Designing a nanobody against a cystatin domain-containing protein

The target is a cystatin domain-containing protein from asterids: MSLPIKNVSAPEVIETAQFAVAEHNKKADSTLKFRSVVRGEYQVVAGMNYRLIIAAKDGGIAGKFEAVVYARPWAHYKRLTSFTKV

The starting nanobody is: QVKLEESGGGLVQAGGSLRLSCAASGRTSSIVQMGWFRQTPGKERELVAAIMWENGKTHYADSVKGRFTISRDNAKSTVYLQMNSLKPEDTAVYYCAALDSVTVRWYWGPGTQVTVSS

Predicted starting complex, target first:
């Protein structure tokens, strides 16, 4: 069961979104510039699953992207599961 | 800030049982989930069991399903972990944790040692 993120500007949320954009850039040889988190949700499993809608710029052009990130914050571990333009 | 205190750890023989307790105090109004984690030296901390604060829905690690039960006290900010059929592999420091919806961070107790002898 997913819970909505009440404060998308919370440091933990921003850090997770920045990781998602950076990891996507590395894997896709892309240069997106992170701007903000538009909205999101999380689910507790054997870690935390985040589903975030991220505002970012691609060559100066604004876009929105859906990122799914698996995290175990207590272990300083994150993995980008998917990243798609929406 | 929330404060968490564990109790109930100790030494027990394999096949035995223990019940851990965790009392939450301080800023508890934004807690959405509480749970138990465990850690052995040289390994990362892992989630054992969690309970949703509002509806009581539970989640368990596969390694403890059917043996451990998380519950909460309706009248208090307290959660319990009933640990049955304990194995030497369950030996660890057990930490109570609470997820705060405002910060989206887990907050931790100091931990309690559980030792299961073969």
């Amino acid at each position: 069961m997913s819970l909505p993120i009440k404060n998308v500007s919370a440091p933990e949320v921003i850090e997770t979104a920045q990781f998602a954009v950076a990891e996507h850039n590395k894997k896709a040889d892309s240069t997106l510039k992170f701007r903000s988190v538009v909205r999101g949700e999380y689910q507790v499993v054997a870690g935390m699953n985040y589903r975030l809608i991220i505002a970012a710029k691609d060559g100066g052009i604004a876009g929105k992207f859906e990122a799914v990130v698996y995290a175990r914050p207590w272990a300083h571990y994150k993995r980008l599961t998917s990243f798609t333009k929406v | 800030q929330v404060k968490l205190e564990e109790s109930g750890g100790g030494l027990v023989q394999a096949g035995g049982s223990l019940r851990l307790s965790c009392a939450a105090s301080g800023r508890t109004s934004s807690i959405v989930q509480m749970g138990w984690f465990r850690q052995t030296p040289g390994k990362e901390r892992e989630l054992v069991a969690a309970i949703m604060w509002e509806n009581g829905k539970t989640h368990y690690a596969d390694s403890v399903k059917g043996r451990f039960t998380i519950s909460r006290d309706n009248a208090k900010s307290t959660v319990y972990l009933q640990m049955n059929s304990l194995k030497p592999e369950d030996t660890a420091v057990y930490y109570c944790a609470a997820l705060d919806s405002v910060t989206v961070r887990w907050y931790w107790g100091p931990g309690t040692q559980v030792t299961v002898s073969s």

Every complex here is modeled, and every binding outcome is a prediction from those models rather than a measurement.

Does Leu99→Ile, in CDR3, make the nanobody a weaker binder? Prediction: no, binding is about unchanged. Leucine rests against the target's Tyr42 and Met48, while isoleucine keeps Met48 and trades Tyr42 for Val44. The binder's Arg105 also loses its salt bridge to target Glu12. One hydrophobic side chain seems to stand in for the other, and the starting design remains the running best.

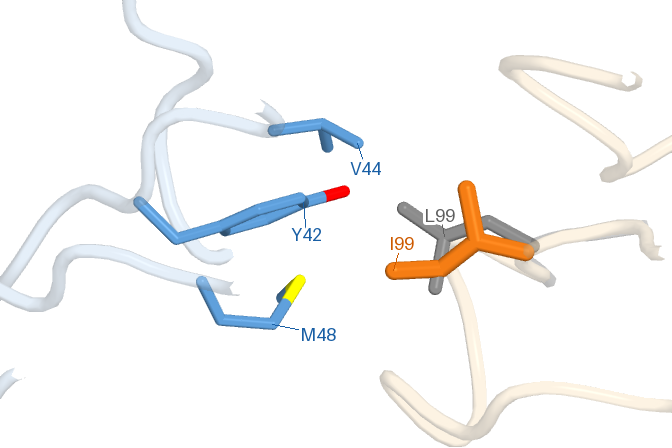
Leu99→Ile beside target Tyr42, Val44 and Met48, with the old side chain gray, the new one orange and target residues blue. These views use one predicted model apiece and draw its polar contacts as dashes; some don't hold up in repeat predictions, and the text doesn't count them.

How does a candidate with Gln33→Ile in CDR1, plus Arg105→Lys and Trp106→Arg in CDR3, rank against the running best? Prediction: below it. Ile33 adds target Leu3 to its Val44 contact, but Lys105 gives up the salt bridges to target Glu12 and Glu15. Arg106 keeps target Trp74 and hydrogen bonds to the Gly47 backbone, while leaving Val44 and Met48. The binder's Arg45 also loses a backbone hydrogen bond to target Trp74. No single replacement can be blamed.

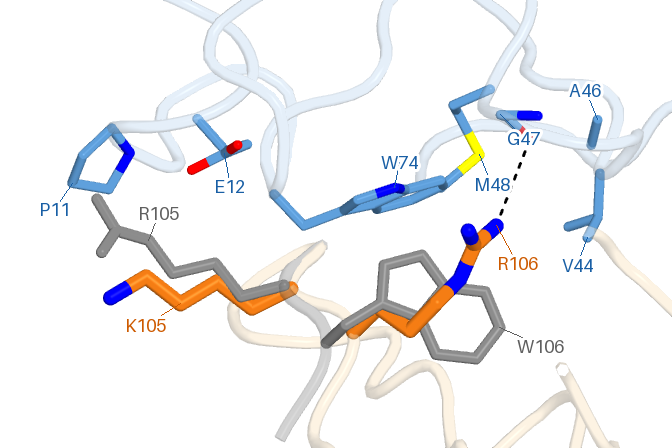
Trp106→Arg and Arg105→Lys with target Glu12, Val44, Gly47, Met48 and Trp74.

Where does Ser101→Glu, in CDR3, stand relative to the running best? Prediction: level with it. Serine only grazes target Lys6 and Tyr42, whereas glutamate lies against Lys6 and forms a salt bridge. The charges match, but the cost of shedding water may cancel the benefit. Serine stays.

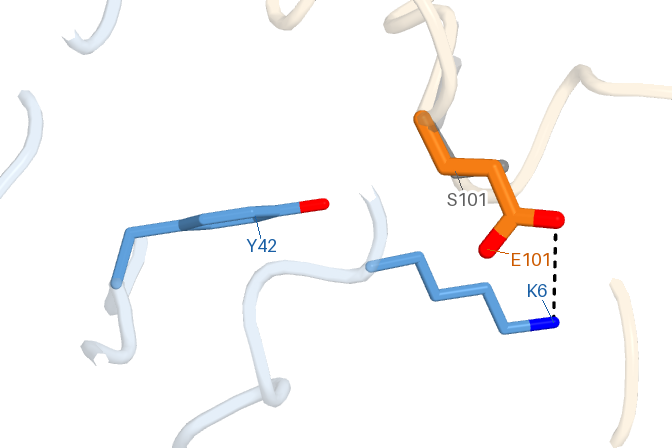
Ser101→Glu with target Lys6 and Tyr42.

Is Ser101→Thr expected to keep, gain or lose binding? Prediction: likely to keep it. Threonine turns serine's faint contacts into packing against target Lys6 and a hydrogen bond to Tyr42. As with glutamate, the binder's Val104 also reaches target Tyr50. These additions bring no clear predicted gain, so serine stays again.

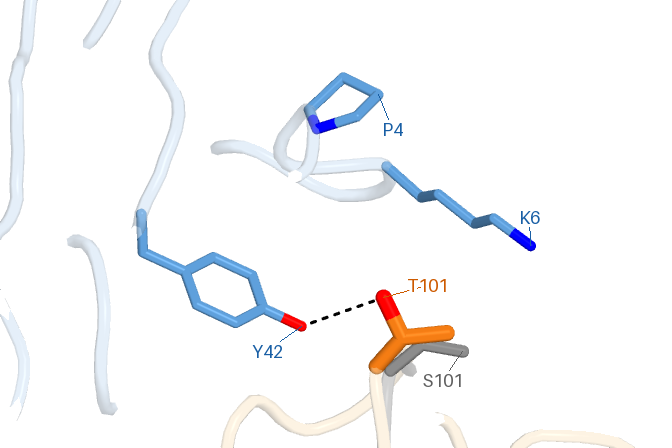
Ser101→Thr with target Pro4, Lys6 and Tyr42.

Does Asn55→Lys, in CDR2, improve binding, or is it a liability? Prediction: neither. Both side chains merely brush target Met1, so the new charge apparently has little to act on. The running best is unchanged.

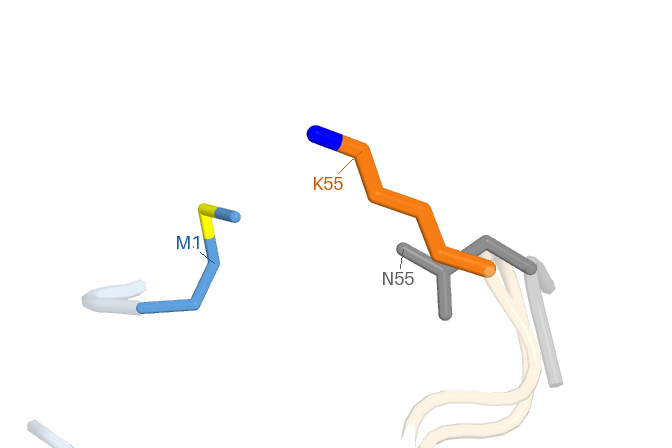
Asn55→Lys with target Met1.

Does Val104→Leu, in CDR3, weaken binding? Prediction: no, it strengthens it. Valine contacts target Val13 and Tyr42, while the longer leucine keeps Tyr42 and exchanges Val13 for Ile5 and Glu12. Its reach may better fill the space between the target's helix and strand. Although the binder's Val32 and Arg105 lose packing against target Leu3 and Glu12 respectively, Leu104 is carried forward.

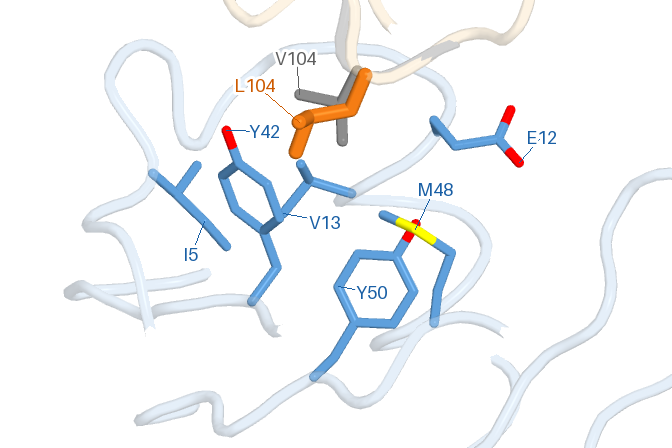
Val104→Leu with target Ile5, Glu12, Val13 and Tyr42.

How should Leu104→Lys be ranked against the running best? Prediction: far below it. Leucine sits among target Ile5, Glu12 and Tyr42, but with lysine the model finds no reliable binding arrangement, so there are no new contacts to read. Burying a charge here is plausibly costly, even with Glu12 nearby.

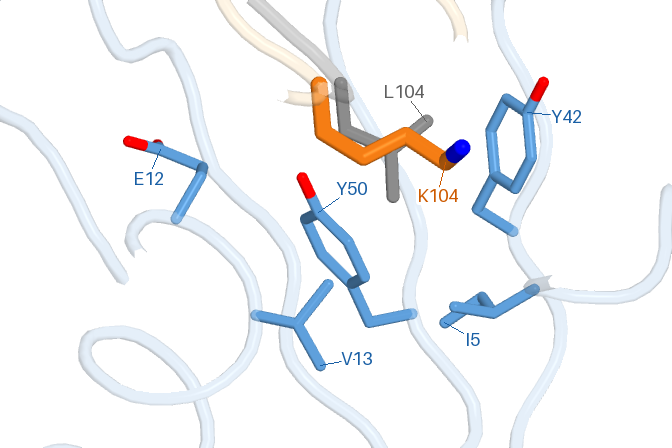
Leu104→Lys with target Ile5, Glu12, Val13, Tyr42 and Tyr50.

Where does Trp106→Tyr, in CDR3, stand against the running best? Prediction: ahead of it. Tryptophan covers target Val44, Met48 and Trp74, and tyrosine exchanges Val44 for Pro73. Meanwhile the binder's Met52 and Leu99 take up target Val44, and its framework Leu47 meets target Ala46. The smaller ring may let the surrounding surfaces settle together. Tyr106 is kept.

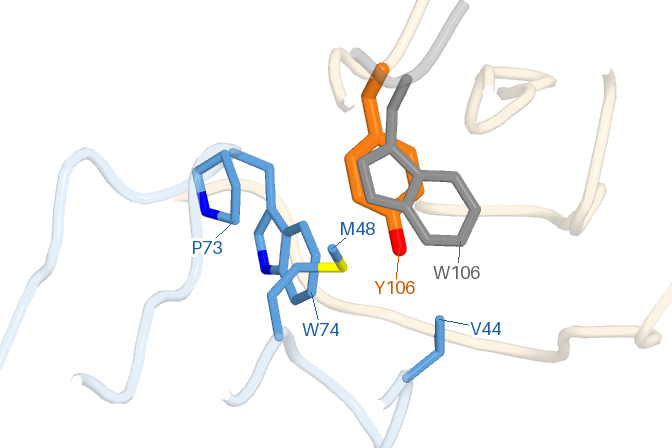
Trp106→Tyr with target Val44, Met48, Pro73 and Trp74.

Should a candidate with Ser30→Asp in CDR1, plus Glu54→Ile and Gly56→Asn in CDR2, keep, gain or lose binding? Prediction: likely to gain. None of the old residues touches the target consistently. Now Asp30 forms a salt bridge with target Lys6 and Ile54 lies against the hydrophobic target Met1, while Asn56 still has no regular partner. Either new contact could help, but their effects cannot be separated. All three replacements join the running best.

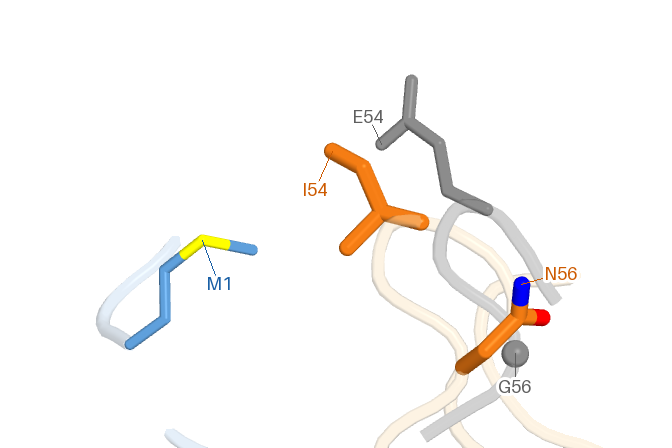
Glu54→Ile and Gly56→Asn with target Met1.

Is Asn55→Leu, in CDR2, an improvement or a liability? Prediction: a liability. Asparagine has no lasting contact here. Leucine reaches target Met1, but the binder's Ile54 loses its hold on that residue, so the new contact may simply displace a more useful one.

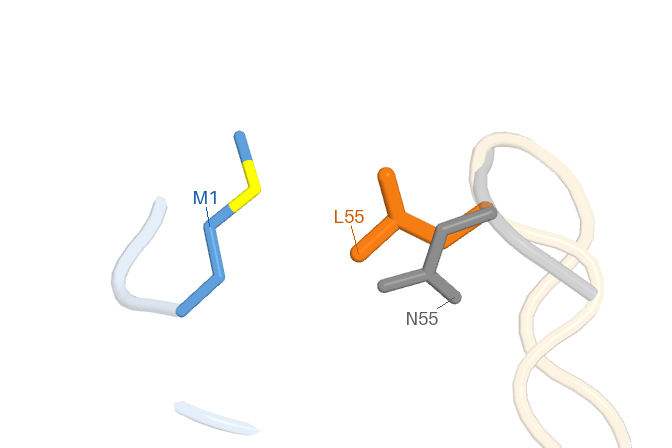
Asn55→Leu with target Met1.

Does Val32→Tyr, in CDR1, make for a weaker binder? Prediction: yes, much weaker. Valine only skims target Leu3 and Tyr42, whereas tyrosine presses against both and Val44. However, the binder's Asp30 loses its salt bridge to target Lys6, and its Ile54 leaves target Met1. The bulky ring may push the neighboring loops out of position.

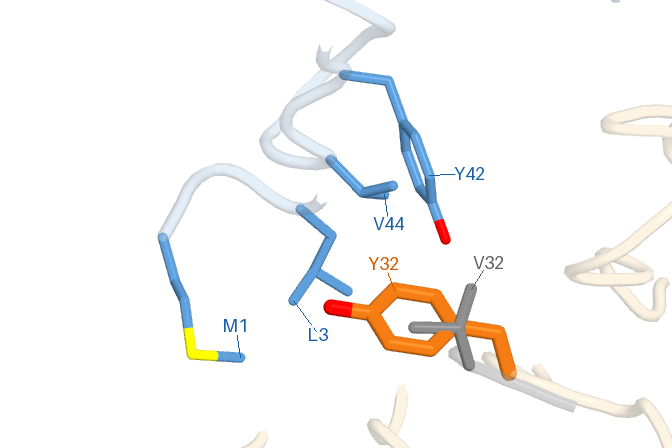
Val32→Tyr with target Met1, Leu3, Tyr42 and Val44.

How does the CDR3 combination Val102→Leu, Thr103→Glu and Leu104→Pro rank against the running best? Prediction: far below it. Positions 102 and 103 make only glancing contacts before and after. Pro104 keeps target Tyr42 and gains Met48 but abandons Ile5 and Glu12. The binder's Arg105 loses its salt bridge to target Glu12, and its Tyr106 and His59 leave target Pro73 and Ala46 respectively. Proline may distort the loop, or Glu103 may be repelled by the acidic target helix, but neither effect is isolated.

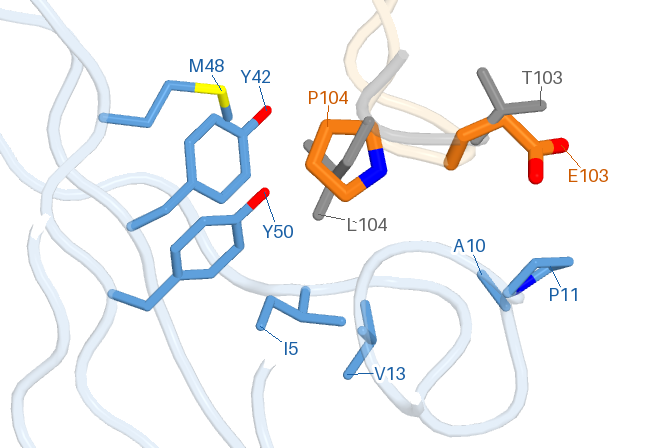
Leu104→Pro and Thr103→Glu with target Ile5, Ala10, Pro11, Val13, Tyr42 and Met48.

Where do Leu99→Val, Val102→Ile and Tyr106→Ile, all in CDR3, leave a candidate? Prediction: far behind the running best. Val99 keeps target Val44 but loses Met48, Ile106 keeps target Trp74 but loses Pro73, and position 102 remains peripheral. The binder's Asp30, Met52 and Ile54 also lose their partners, although its framework gains polar contacts with target Arg72 and Trp74. Shrinking two central side chains together probably underfills the hydrophobic interface.

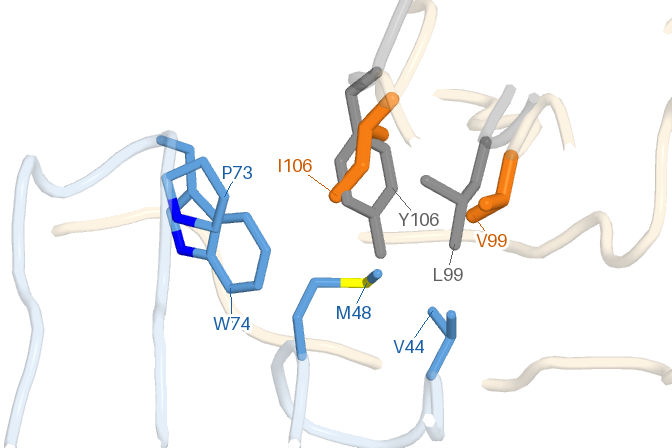
Tyr106→Ile and Leu99→Val with target Val44, Met48, Pro73 and Trp74.

Is Ile54→Val in CDR2, together with Leu99→Phe and Leu104→Gln in CDR3, expected to keep, gain or lose binding? Prediction: likely to keep it. Val54 still meets target Met1, and Phe99 adds target Tyr42 to Val44 and Met48. Gln104 keeps target Tyr42 and moves from Ile5 and Glu12 to Val13 and Tyr50. Its hydrogen bond to Tyr50 may make a polar group acceptable here. The binder's Ser101 loses a hydrogen bond to target Lys6. The combination is not adopted.

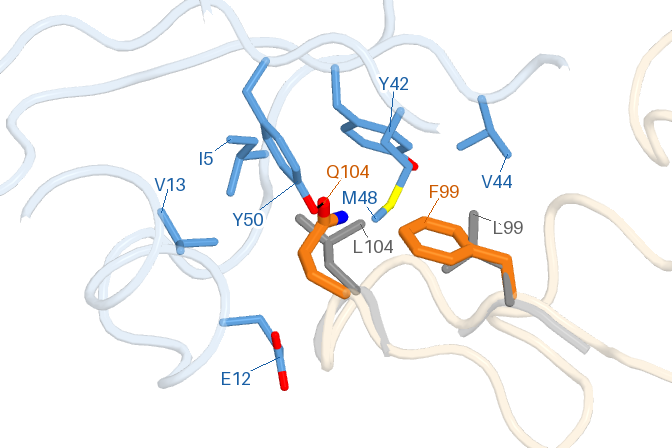
Leu104→Gln and Leu99→Phe with target Val13, Tyr42, Val44, Met48 and Tyr50.

Does Trp53→Val, in CDR2, help or hurt binding? Prediction: neither. Neither side chain has a stable contact with the target, which probably explains the tolerance. The binder's Ile54 slips off target Met1 without evident cost, and tryptophan stays.

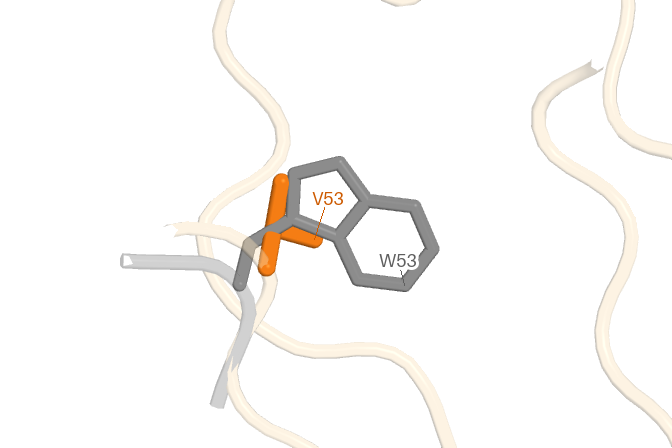
Trp53→Val, with no target residue near enough to draw.

Does Val102→Trp, in CDR3, weaken binding? Prediction: no, it stays about the same. Valine lightly touches target Lys6, Asn7 and Ala10, while tryptophan lies against Lys6 and Asn7. The binder's Glu44 also gains a salt bridge to target Arg72. Covering a polar loop with a large ring may offer little, and valine is retained.

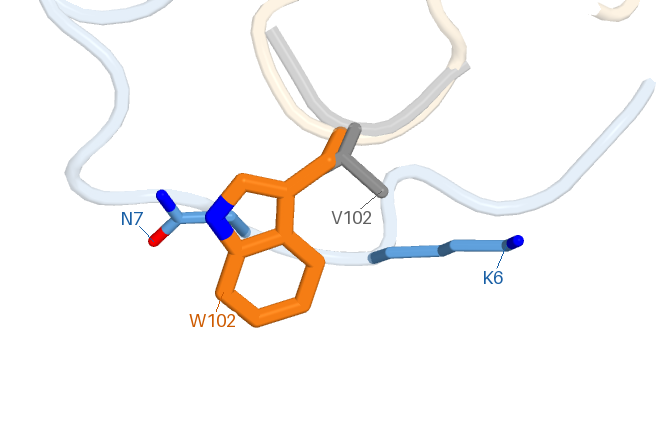
Val102→Trp with target Lys6 and Asn7.

How does Leu99→Phe alone rank against the running best? Prediction: below it. The ring again adds target Tyr42 to leucine's Val44 and Met48 contacts, and the binder's Ser101 again loses its hydrogen bond to target Lys6. Extra bulk may shift CDR3, a cost that Val54, Gln104 or both apparently offset in the earlier combination.

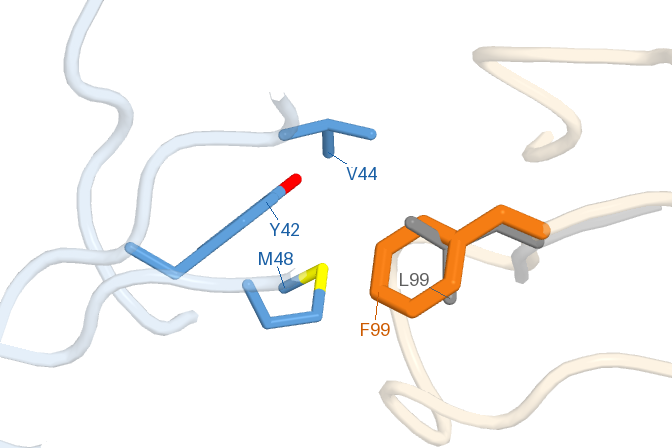
Leu99→Phe with target Tyr42, Val44 and Met48.

The best design overall carries Ser30→Asp, Glu54→Ile, Gly56→Asn, Val104→Leu and Trp106→Tyr. Its predicted binding ranks far above that of the start, and its interface is modeled with confidence.

Its sequence is: QVKLEESGGGLVQAGGSLRLSCAASGRTSDIVQMGWFRQTPGKERELVAAIMWINNKTHYADSVKGRFTISRDNAKSTVYLQMNSLKPEDTAVYYCAALDSVTLRYYWGPGTQVTVSS

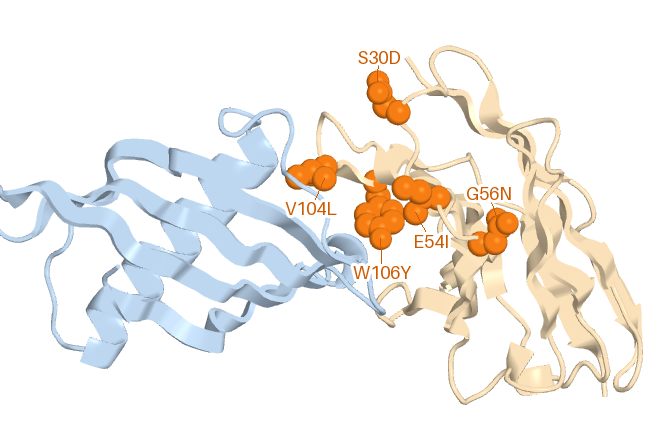
The final complex, with the target pale blue, the binder pale orange and side chains that differ from the start as orange spheres.

Against this target, the predictions favor a CDR3 with closely fitted, largely hydrophobic side chains. Leucine or isoleucine suits binder position 99, over target Val44 and Met48. Leucine suits 104, against target Ile5, Glu12 and Tyr42, though glutamine is tolerated in one combination. Tyrosine is preferred at 106, against target Pro73 and Trp74, with the binder's framework Phe37 and Trp108 also meeting that tryptophan.

Around this core, the favored design pairs its Arg105 with target Glu12 and Glu15, its Asp30 with target Lys6, and its Ile54 with target Met1, although none of these residues is tested alone. The predictions argue against lysine at binder position 104, tyrosine at 32, leucine at 55 and phenylalanine alone at 99, and against the combinations that put proline at 104 or remove the ring at 106. Added contacts at 101 and 102 bring no clear gain, so a new contact is best judged alongside what it disturbs.